The target is a YlbF family regulator.

Target sequence: MSSIQKSTEDLIESVKSGAAYRRYRKCEKALKKYPGLSEKLDKLRGDIYRLYDGSNSEELLENTEELQRMYQEMHKIPEVNAYLEAETELILQVRNIYRRLVGEVGIEPPDM

Starting antibody Fv, numbered sequentially along its heavy (H:) and light (L:) chains: VH: EVQLQESGPGLAKPSQTLSLTCSVTGSSSTKSGINWIRKFPGNKLEYMGYIRHNSFALYNPSLKSQISITRDTSKNHYYLQLNSVTTEDTATYYCARSSGTERALYVWGTGTTVTVSS VL: DIVLTQSPASLPVSLGQRATISCRASKSLNAFFPLPLHWYQQKPGQPPKPLIYLQDNLYSGVPARFSGSGSGTDFTLNIHPVEEEDAATYYCQHFLFPQSTFGGGTKLEIK

Predicted complex (target, then binder):
């Protein structure tokens, strides 16, 4: 096992033993208690993301007000909110690790 | 490189329809949209609306009854129309390009100032 | 509707010190990743210039002394160390489907 491989495994274990990961897993379990809810959330997020991306069908554009209503209703569910909050915190932790690595190694991200 | 330039009448009278043009030059706009933003004399910014490459527009709800955003794909021009203006519509008007995934306004035009007075 | 409240409205800072600008959303922006909160700098007579997109990503050409952070309802723009060219008004903005609003602005002044 390479030095990089070993350090990577240690980093993964550190992330999994952290509070953000534990909270994410707890929220994920709580969400799964509601049959079909996570699938509905994933579809809704995907549709909104495709609308933002501008690569979507006219059907999504015509249903913008309905997507907004569904989004607002979904966020009234406490388990959905808790899951989205926990997911965000974990992703930010992982992204910050990536950014420190890229910055310290000296790889500059491309212009947008 | 992408460049945006607004143009408009400079002056308008209350109750008139304000018509502005955003001219876009440079790289393709196939997947991004053009947004309209205005800055009031008190330095507050207001997002007005956005139009996509397929001419579908989304508007700030507070302006929905007055606003129309359209485009001419052959000229790469985008248009803002604001009906029944009042002195409260006095502002500097900007067009800005956004990415589809980031929704950030990463390129802005230089702005055109419109004064609405009798 | 989501309101973005910036504080302070005016921020005097000495050269070389840290400037901390707050943007508070009336409702959590944790809708999906990435977080749709952006920062702009505007100097007199110029259009707004993008600084930070999606909460903490610097645009190309923006100095590393600028940084963004936050999630949920609380977001921060930090400038450290403050330089003379940083005197400007700073705005936060959200794009939380399908709406977008701006904060009221924070005027950074070099004292």
């Amino acid at each position: 096992m390479s030095s990089i491989q070993k350090s990577t495994e240690d980093l993964i274990e550190s992330v999994k033993s952290g509070a953000a990961y534990r909270r994410y897993r707890k929220c994920e379990k709580a969400l799964k208690k509601y049959p079909g809810l996570s699938e509905k959330l994933d579809k809704l997020r995907g549709d909104i993301y495709r609308l933002y991306d501008g690569s979507n069908s006219e059907e999504l554009l015509e249903n913008t007000e309905e997507l907004q209503r569904m989004y607002q209703e979904m966020h009234k569910i406490p388990e959905v909110n808790a899951y989205l909050e926990a997911e965000t915190e974990l992703i930010l932790q992982v992204r910050n690790i990536y950014r420190r690595l890229v910055g310290e190694v000296g790889i500059e991200p491309p212009d947008m | 490189e992408v460049q945006l330039q607004e143009s408009g009448p400079g002056l308008a009278k209350p109750s008139q329809t304000l018509s502005l043009t955003c001219s876009v030059t440079g790289s393709s706009s196939t997947k991004s949209g053009i947004n309209w933003i205005r800055k009031f004399p008190g330095n507050k910014l207001e997002y007005m609306g956005y139009i996509r490459h397929n001419s579908f527009a989304l508007y700030n709800p507070s302006l929905k009854s007055q606003i129309s955003i359209t485009r001419d794909t052959s000229k790469n021009h985008y248009y803002l129309q604001l009906n029944s203006v009042t002195t409260e519509d006095t502002a500097t008007y900007y067009c800005a390009r956004s990415s589809g995934t980031e929704r950030a306004l990463y390129v802005w035009g230089t702005g055109t100032t419109v004064t609405v007075s009798s | 509707d989501i309101v973005l409240t910036q504080s302070p409205a005016s921020l005097p800072v000495s050269l070389g010190q840290r400037a901390t600008i707050s943007c508070r959303a009336s409702k959590s922006l944790n809708a999906f990743f990435p977080l749709p909160l952006h920062w702009y700098q505007q100097k007199p007579g110029q259009p707004p210039k993008p600084l930070i997109y999606l909460q903490d990503n610097l645009y190309s050409g923006v100095p590393a002394r600028f940084s963004g952070s936050g999630s949920g309802t609380d977001f921060t723009l930090n400038i450290h160390p403050v330089e003379e060219e940083d005197a400007a008004t700073y705005y936060c903005q959200h794009f939380l489907f399908p709406q977008s609003t701006f904060g009221g602005g924070t005027k950074l002044e070099i004292k």

All structures and binding changes here come from a model's predictions of each variant's interface, and none is measured.

## Mutant 1

H:H53T/H:T101V leaves predicted affinity about the same as that of the starting design, the current parent. H:His53 only grazes target Gly54, and threonine makes no lasting contact. In CDR-H3, H:Val101 keeps the contact with target Tyr49 and trades Asp53 for Tyr52. Valine is close to threonine in shape, which may explain the tolerance. The parent stays.

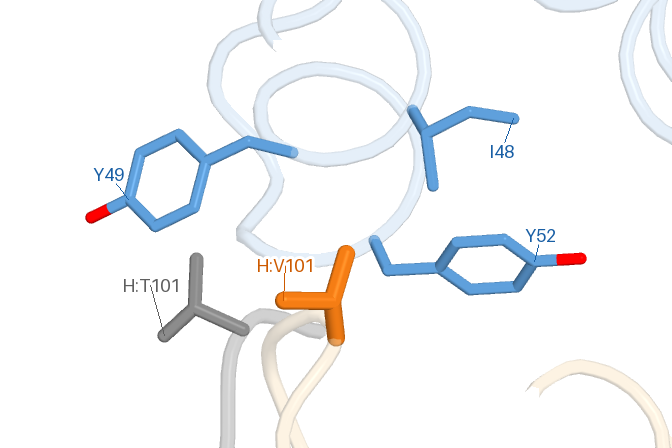
H:T101V near target Ile48, Tyr49 and Tyr52, with the old binder laid onto the new pose, the old side chain gray, the new one orange and target residues blue. Dashes in these pictures mark polar contacts in a single prediction; the text counts only contacts that most of the models share.

## Mutant 2

With L:F33L/L:F97E, predicted affinity falls. In the parent, L:Phe33 touches target Ile91, while L:Phe97 in CDR-L3 sits among target Ile48, Leu51, Tyr52, Thr64, Leu67 and Gln68. A charged glutamate probably suits this largely nonpolar site poorly, but the mutant has no reliable pose and the two substitutions cannot be separated. Both are dropped.

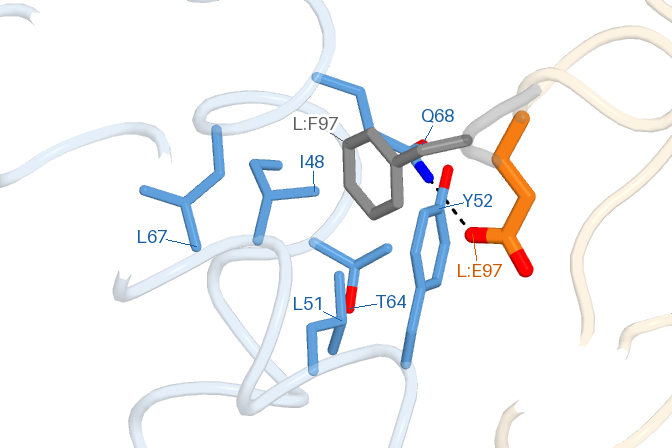
L:F97E among target Ile48, Leu51, Tyr52, Thr64, Leu67 and Gln68.

## Mutant 3

H:F56Y/L:Y53W is expected to bind about as well as the parent. H:Tyr56 rests against target Leu61 just as phenylalanine does, and L:Trp53 keeps the framework contact with target Met112. Both positions seem to accept another aromatic ring. Elsewhere, L:Phe32 adds contacts with target Leu41, His75 and Leu84, to no net benefit. The parent is unchanged.

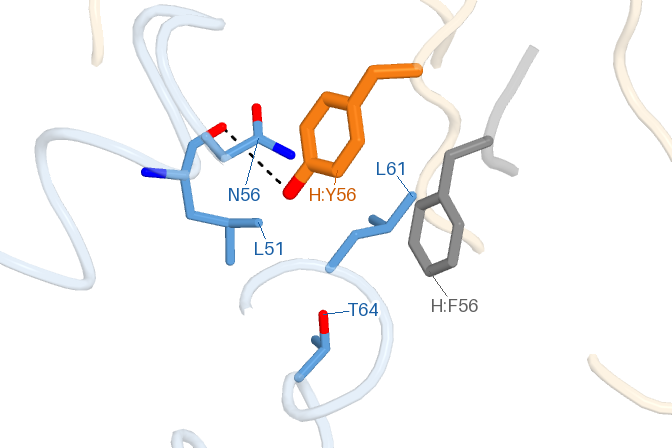
H:F56Y with target Leu51, Asn56, Leu61 and Thr64.

## Mutant 4

Predicted affinity decreases with H:G100W. The parent's glycine in CDR-H3 lies just within reach of target Tyr52 and Asp53. The mutant cannot be placed with confidence, so the cause is an inference: a bulky indole may not fit so near the target, or it may distort the loop. Glycine stays in the parent.

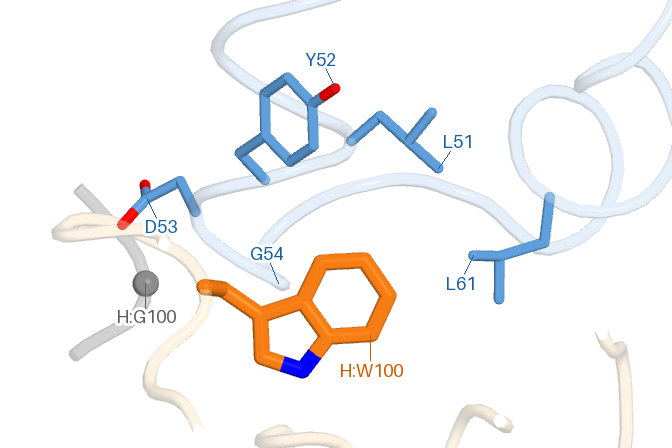
H:G100W beside target Leu51, Tyr52, Asp53, Gly54 and Leu61.

## Mutant 5

For H:K31L/H:E102H, predicted affinity holds roughly steady. H:Leu31 brushes target Asp53 as lightly as the lysine does, and H:His102 loses the glutamate's marginal contact with target Met112. Neither original charge appears to contribute much in this pose. Neither substitution is kept.

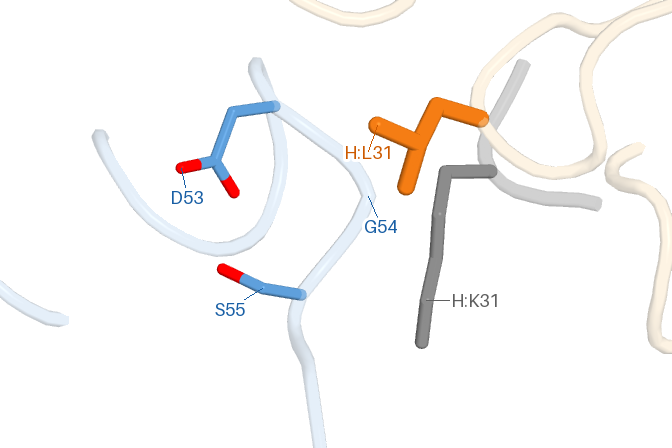
H:K31L near target Asp53, Gly54 and Ser55.

## Mutant 6

H:K31M/L:L96P makes little difference to predicted affinity. H:Met31 settles against target Asp53 more fully than lysine does, while L:Pro96 gives up the leucine's contact with target Tyr71 and only skims Tyr52. Hydrogen bonds from L:Ser28 to target Glu85 and from L:Gln55 to target Arg95 also disappear. The gains and losses may cancel, or all may be minor. The parent stands.

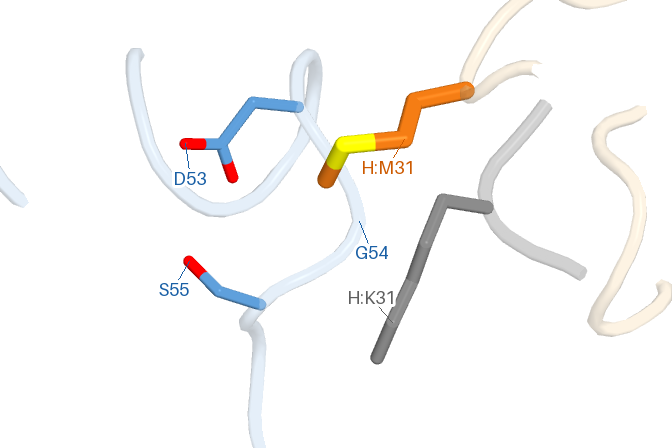
H:K31M alongside target Asp53, Gly54 and Ser55.

## Mutant 7

L:L35S/L:F97Y is expected to be a weaker binder. The parent's L:Leu35 lies against Thr88 and Leu92 on a target helix, a surface that a small polar serine would probably cover less well. L:Tyr97 adds a hydroxyl to a ring enclosed by target residues including Ile48, Leu51 and Leu67. Either change could be costly, and there is no trustworthy pose to distinguish them. The pair is discarded.

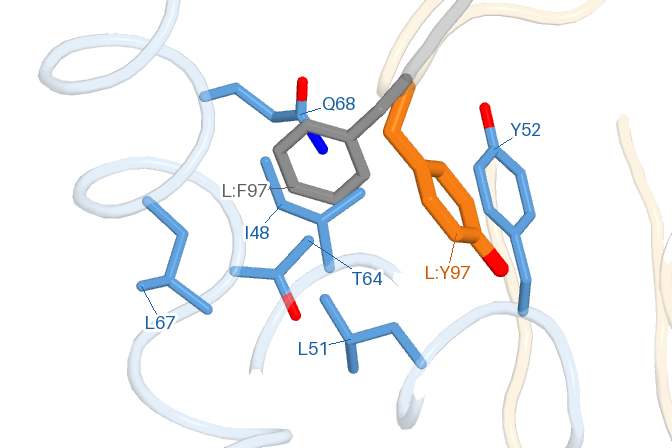
L:F97Y with target Ile48, Leu51, Tyr52, Thr64, Leu67 and Gln68.

## Mutant 8

After L:L35R/L:Y53E, predicted affinity falls. Both substitutions put a charge where the parent makes mostly nonpolar contact: L:Leu35 with target Thr88 and Leu92, and L:Tyr53 with target Met112. Losing that packing is a plausible cause, though the mutant's placement is too uncertain to show new contacts. The starting design remains the parent.

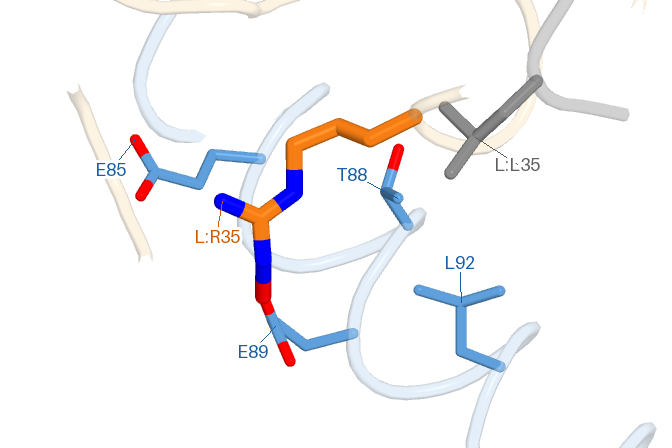
L:L35R near target Glu85, Thr88, Glu89 and Leu92.

## Mutant 9

Predicted affinity rises with L:P98N. The CDR-L3 proline rests on target Gln68, whereas the asparagine only grazes target Leu51, Leu61 and Thr64, so its own contacts explain little. Elsewhere, H:Glu102 and L:Ala31 gain backbone hydrogen bonds to target Tyr52 and Arg45, respectively, and L:Lys27 reaches target Gln72. Light-chain contacts with target Glu85 and Glu89 are lost. Removing proline's rigid ring may let the loops settle differently. This mutant becomes the parent.

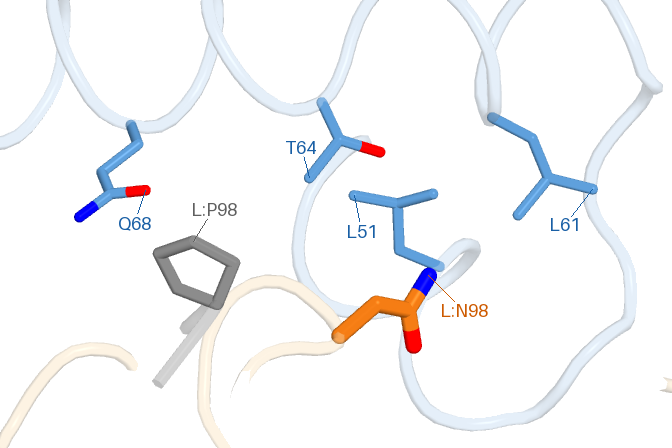
L:P98N with target Leu51, Leu61, Thr64 and Gln68.

## Mutant 10

L:K27E/L:N30R is expected to be a far weaker binder. In the parent's CDR-L1, L:Lys27 leans on target Gln72, while L:Asn30 touches target Thr88 and makes a backbone hydrogen bond to Tyr71. The charge reversal or the much longer arginine could unseat this loop, but no dependable pose emerges to show how. Both are rejected.

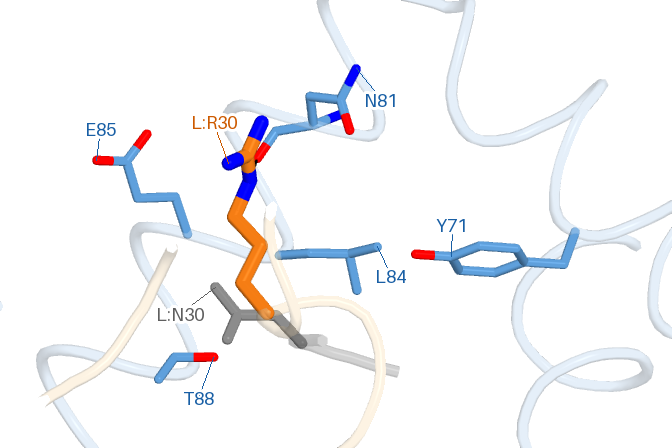
L:N30R among target Tyr71, Asn81, Leu84, Glu85 and Thr88.

## Mutant 11

With L:F32L/L:F97Y, predicted affinity is essentially unchanged. The pose shifts. L:Leu32 keeps target Tyr49 and Tyr52, loses Ile48, and adds Arg45 and Tyr71. L:Tyr97 leaves target Ile48, Leu67 and Gln68 to lie against Tyr71 and Gln72, with a hydrogen bond to His75. Light-chain hydrogen bonds to target Glu85 form as heavy-chain ones to Tyr52 and Asn56 break, apparently an even trade. The parent is retained.

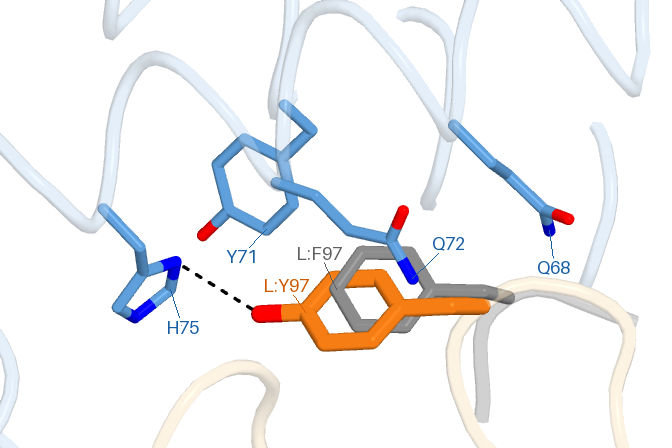
L:F97Y near target Gln68, Tyr71, Gln72 and His75, with the old binder laid onto the new pose.

## Mutant 12

H:G33F/H:G100S increases predicted affinity. H:Gly33 has no stable target contact, and phenylalanine just reaches target Asp53 and Gly54. H:Ser100, like the glycine, lightly touches target Tyr52 and Asp53, and L:Gln99 loses its hydrogen bond to target Gln68. These contacts do not explain the gain. Replacing flexible glycines may steady the loops, with serine small enough to fit where tryptophan seemingly does not. Both substitutions carry forward.

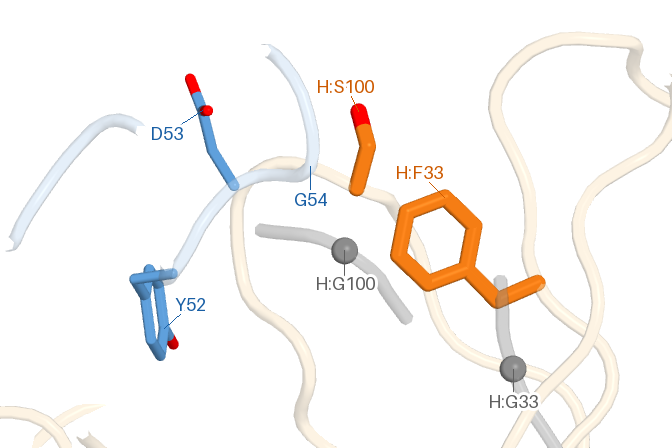
H:G100S and H:G33F beside target Tyr52, Asp53 and Gly54.

## Mutant 13

H:H53Q/H:F56Y is expected to be a stronger binder. Neither H:His53 nor H:Gln53 holds a contact with the target, and H:Tyr56 keeps the ring against target Leu61, so the contacts offer no clear reason. H:F56Y also appears in the neutral mutant 3, but with a different partner and parent, which leaves the credit unresolved. The pair joins the parent.

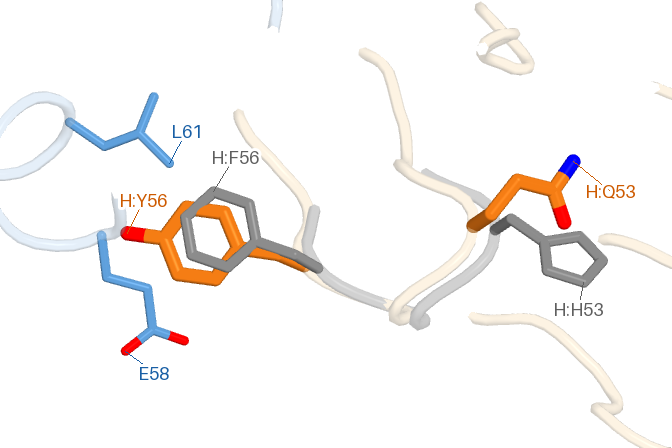
H:F56Y and H:H53Q with target Glu58 and Leu61, the old binder overlaid on the new pose.

## Mutant 14

Predicted affinity falls sharply with L:F33G/L:N57L. L:Phe33 spans target Ile91, Leu92 and Arg95, while glycine scarcely reaches Ile91. L:Leu57 lies against target Arg95 and Arg99, but its side chain cannot replace the asparagine's hydrogen bond to Arg99. The hydrogen bonds from CDR-H3 to target Tyr52 and from L:Ala31 to target Arg45 also go, suggesting a disturbance that spreads across the interface. Neither substitution is kept.

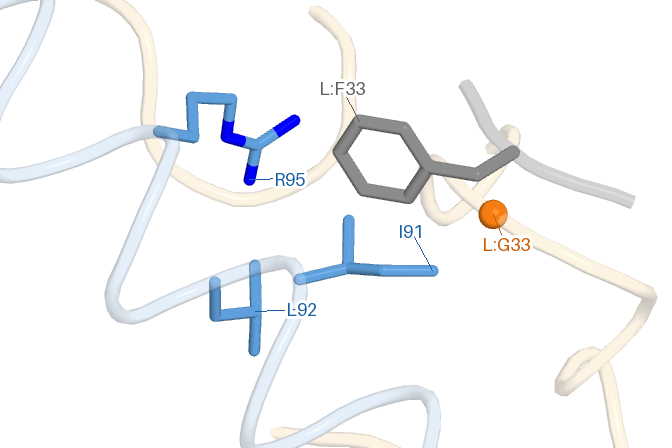
L:F33G facing target Ile91, Leu92 and Arg95.

## Mutant 15

H:Y56K/L:L35F brings a large decrease in predicted affinity. H:Lys56 exchanges the aromatic contact with target Leu61 for a salt bridge with Glu58. L:Phe35 keeps target Thr88 and adds Leu92. Meanwhile, H:Arg52 loses its hydrogen bonds to target Gly54 and Asn56, and H:Arg103 its bond to the backbone of target Tyr52. The new contacts seem not to make up for the loosened heavy chain. The parent stays.

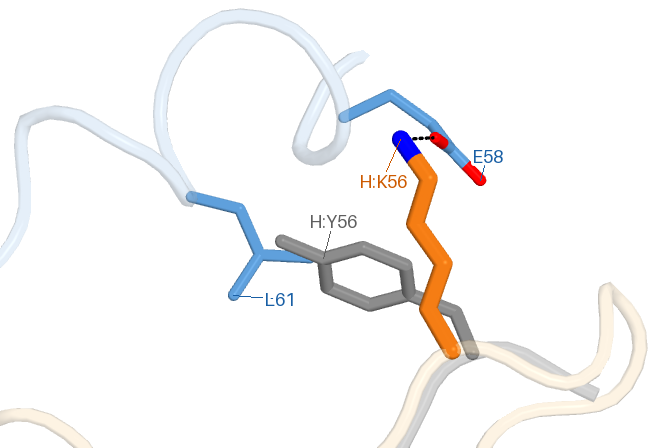
H:Y56K beside target Glu58 and Leu61.

## Mutant 16

With L:L54H/L:Q99T, predicted affinity rises. L:Leu54 in CDR-L2 only skims target Tyr52, whereas histidine's polar ring forms a hydrogen bond to it. L:Thr99 drops the glutamine's faint contact with target Gln68, and neighbouring L:Asn98 gains a hydrogen bond to target Thr64. Either new bond could contribute. This mutant is the new parent.

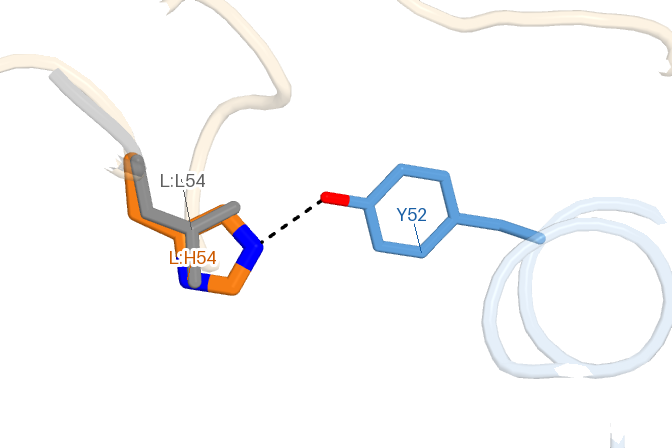
L:L54H next to target Tyr52.

## Mutant 17

H:S100D/L:L29I is expected to be a much weaker binder. In this parent, H:Ser100 forms a hydrogen bond to the backbone of target Asp53. Aspartate loses that bond and sits against Asp53, where the like charges probably repel. L:Ile29 loses the leucine's slight contact with target Tyr71. The pose shifts, breaking the CDR-H3 hydrogen bonds to target Tyr52 and parting H:Leu58 from target Leu61. Neither substitution is tested alone, and both are dropped.

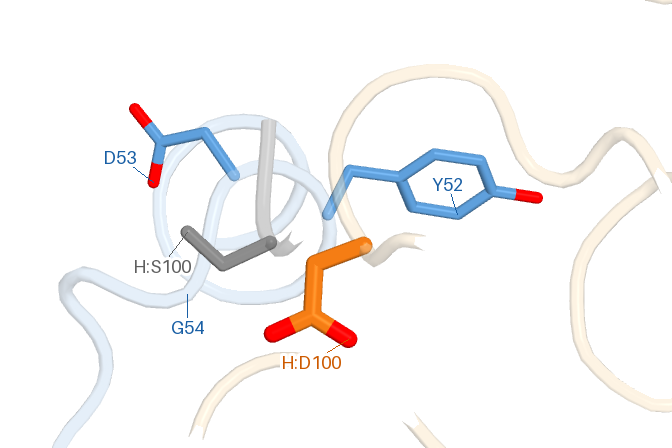
H:S100D with target Tyr52, Asp53 and Gly54.

## Final design

The best design is mutant 16, which is expected to be a far stronger binder than the starting Fv. It carries H:G33F/H:H53Q/H:F56Y/H:G100S and L:L54H/L:P98N/L:Q99T.

Final sequence: VH: EVQLQESGPGLAKPSQTLSLTCSVTGSSSTKSFINWIRKFPGNKLEYMGYIRQNSYALYNPSLKSQISITRDTSKNHYYLQLNSVTTEDTATYYCARSSSTERALYVWGTGTTVTVSS VL: DIVLTQSPASLPVSLGQRATISCRASKSLNAFFPLPLHWYQQKPGQPPKPLIYHQDNLYSGVPARFSGSGSGTDFTLNIHPVEEEDAATYYCQHFLFNTSTFGGGTKLEIK

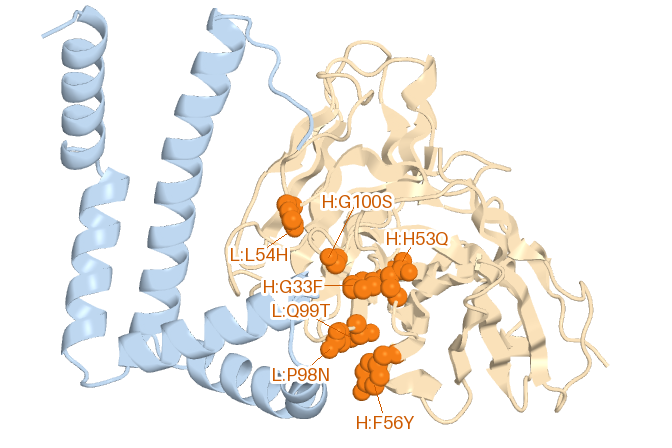
The whole final complex, with the target pale blue, the binder pale orange and the side chains that differ from the start as orange spheres.

## What the target wants

The final interface is predicted with confidence and centres on target Tyr52. L:Phe32, L:Pro36, L:Phe95 and H:Arg103 surround it, while L:His54, H:Glu102 and H:Arg103 supply hydrogen bonds. Along the adjoining stretch, H:Ser100 and H:Arg52 bond to the backbone of target Asp53 and Gly54, respectively. The predictions favor a small, neutral hydrogen-bonding side chain at H:100 over a bulky or acidic one.

On the target's helices, they favor hydrophobic cover: L:Phe97 against Ile48, Leu67 and Tyr71, L:Phe33 against Ile91 and Leu92, L:Leu35 against Thr88, and an aromatic ring at H:56 against Leu61. Target Arg95 and Arg99 take polar partners, with L:Asp56 forming salt bridges to both and L:Asn57 a hydrogen bond to Arg99. Asparagine in place of proline at L:98 is the only gain traced to a single substitution.

The predictions argue against charges at the nonpolar contacts, against shrinking L:Phe33 or replacing L:Leu35, and against altering the charges at L:27 and L:30, although all of this evidence comes from paired substitutions. They favor changes that preserve the network around target Tyr52, since a new salt bridge or extra packing can still accompany a large fall in predicted affinity when those hydrogen bonds are lost.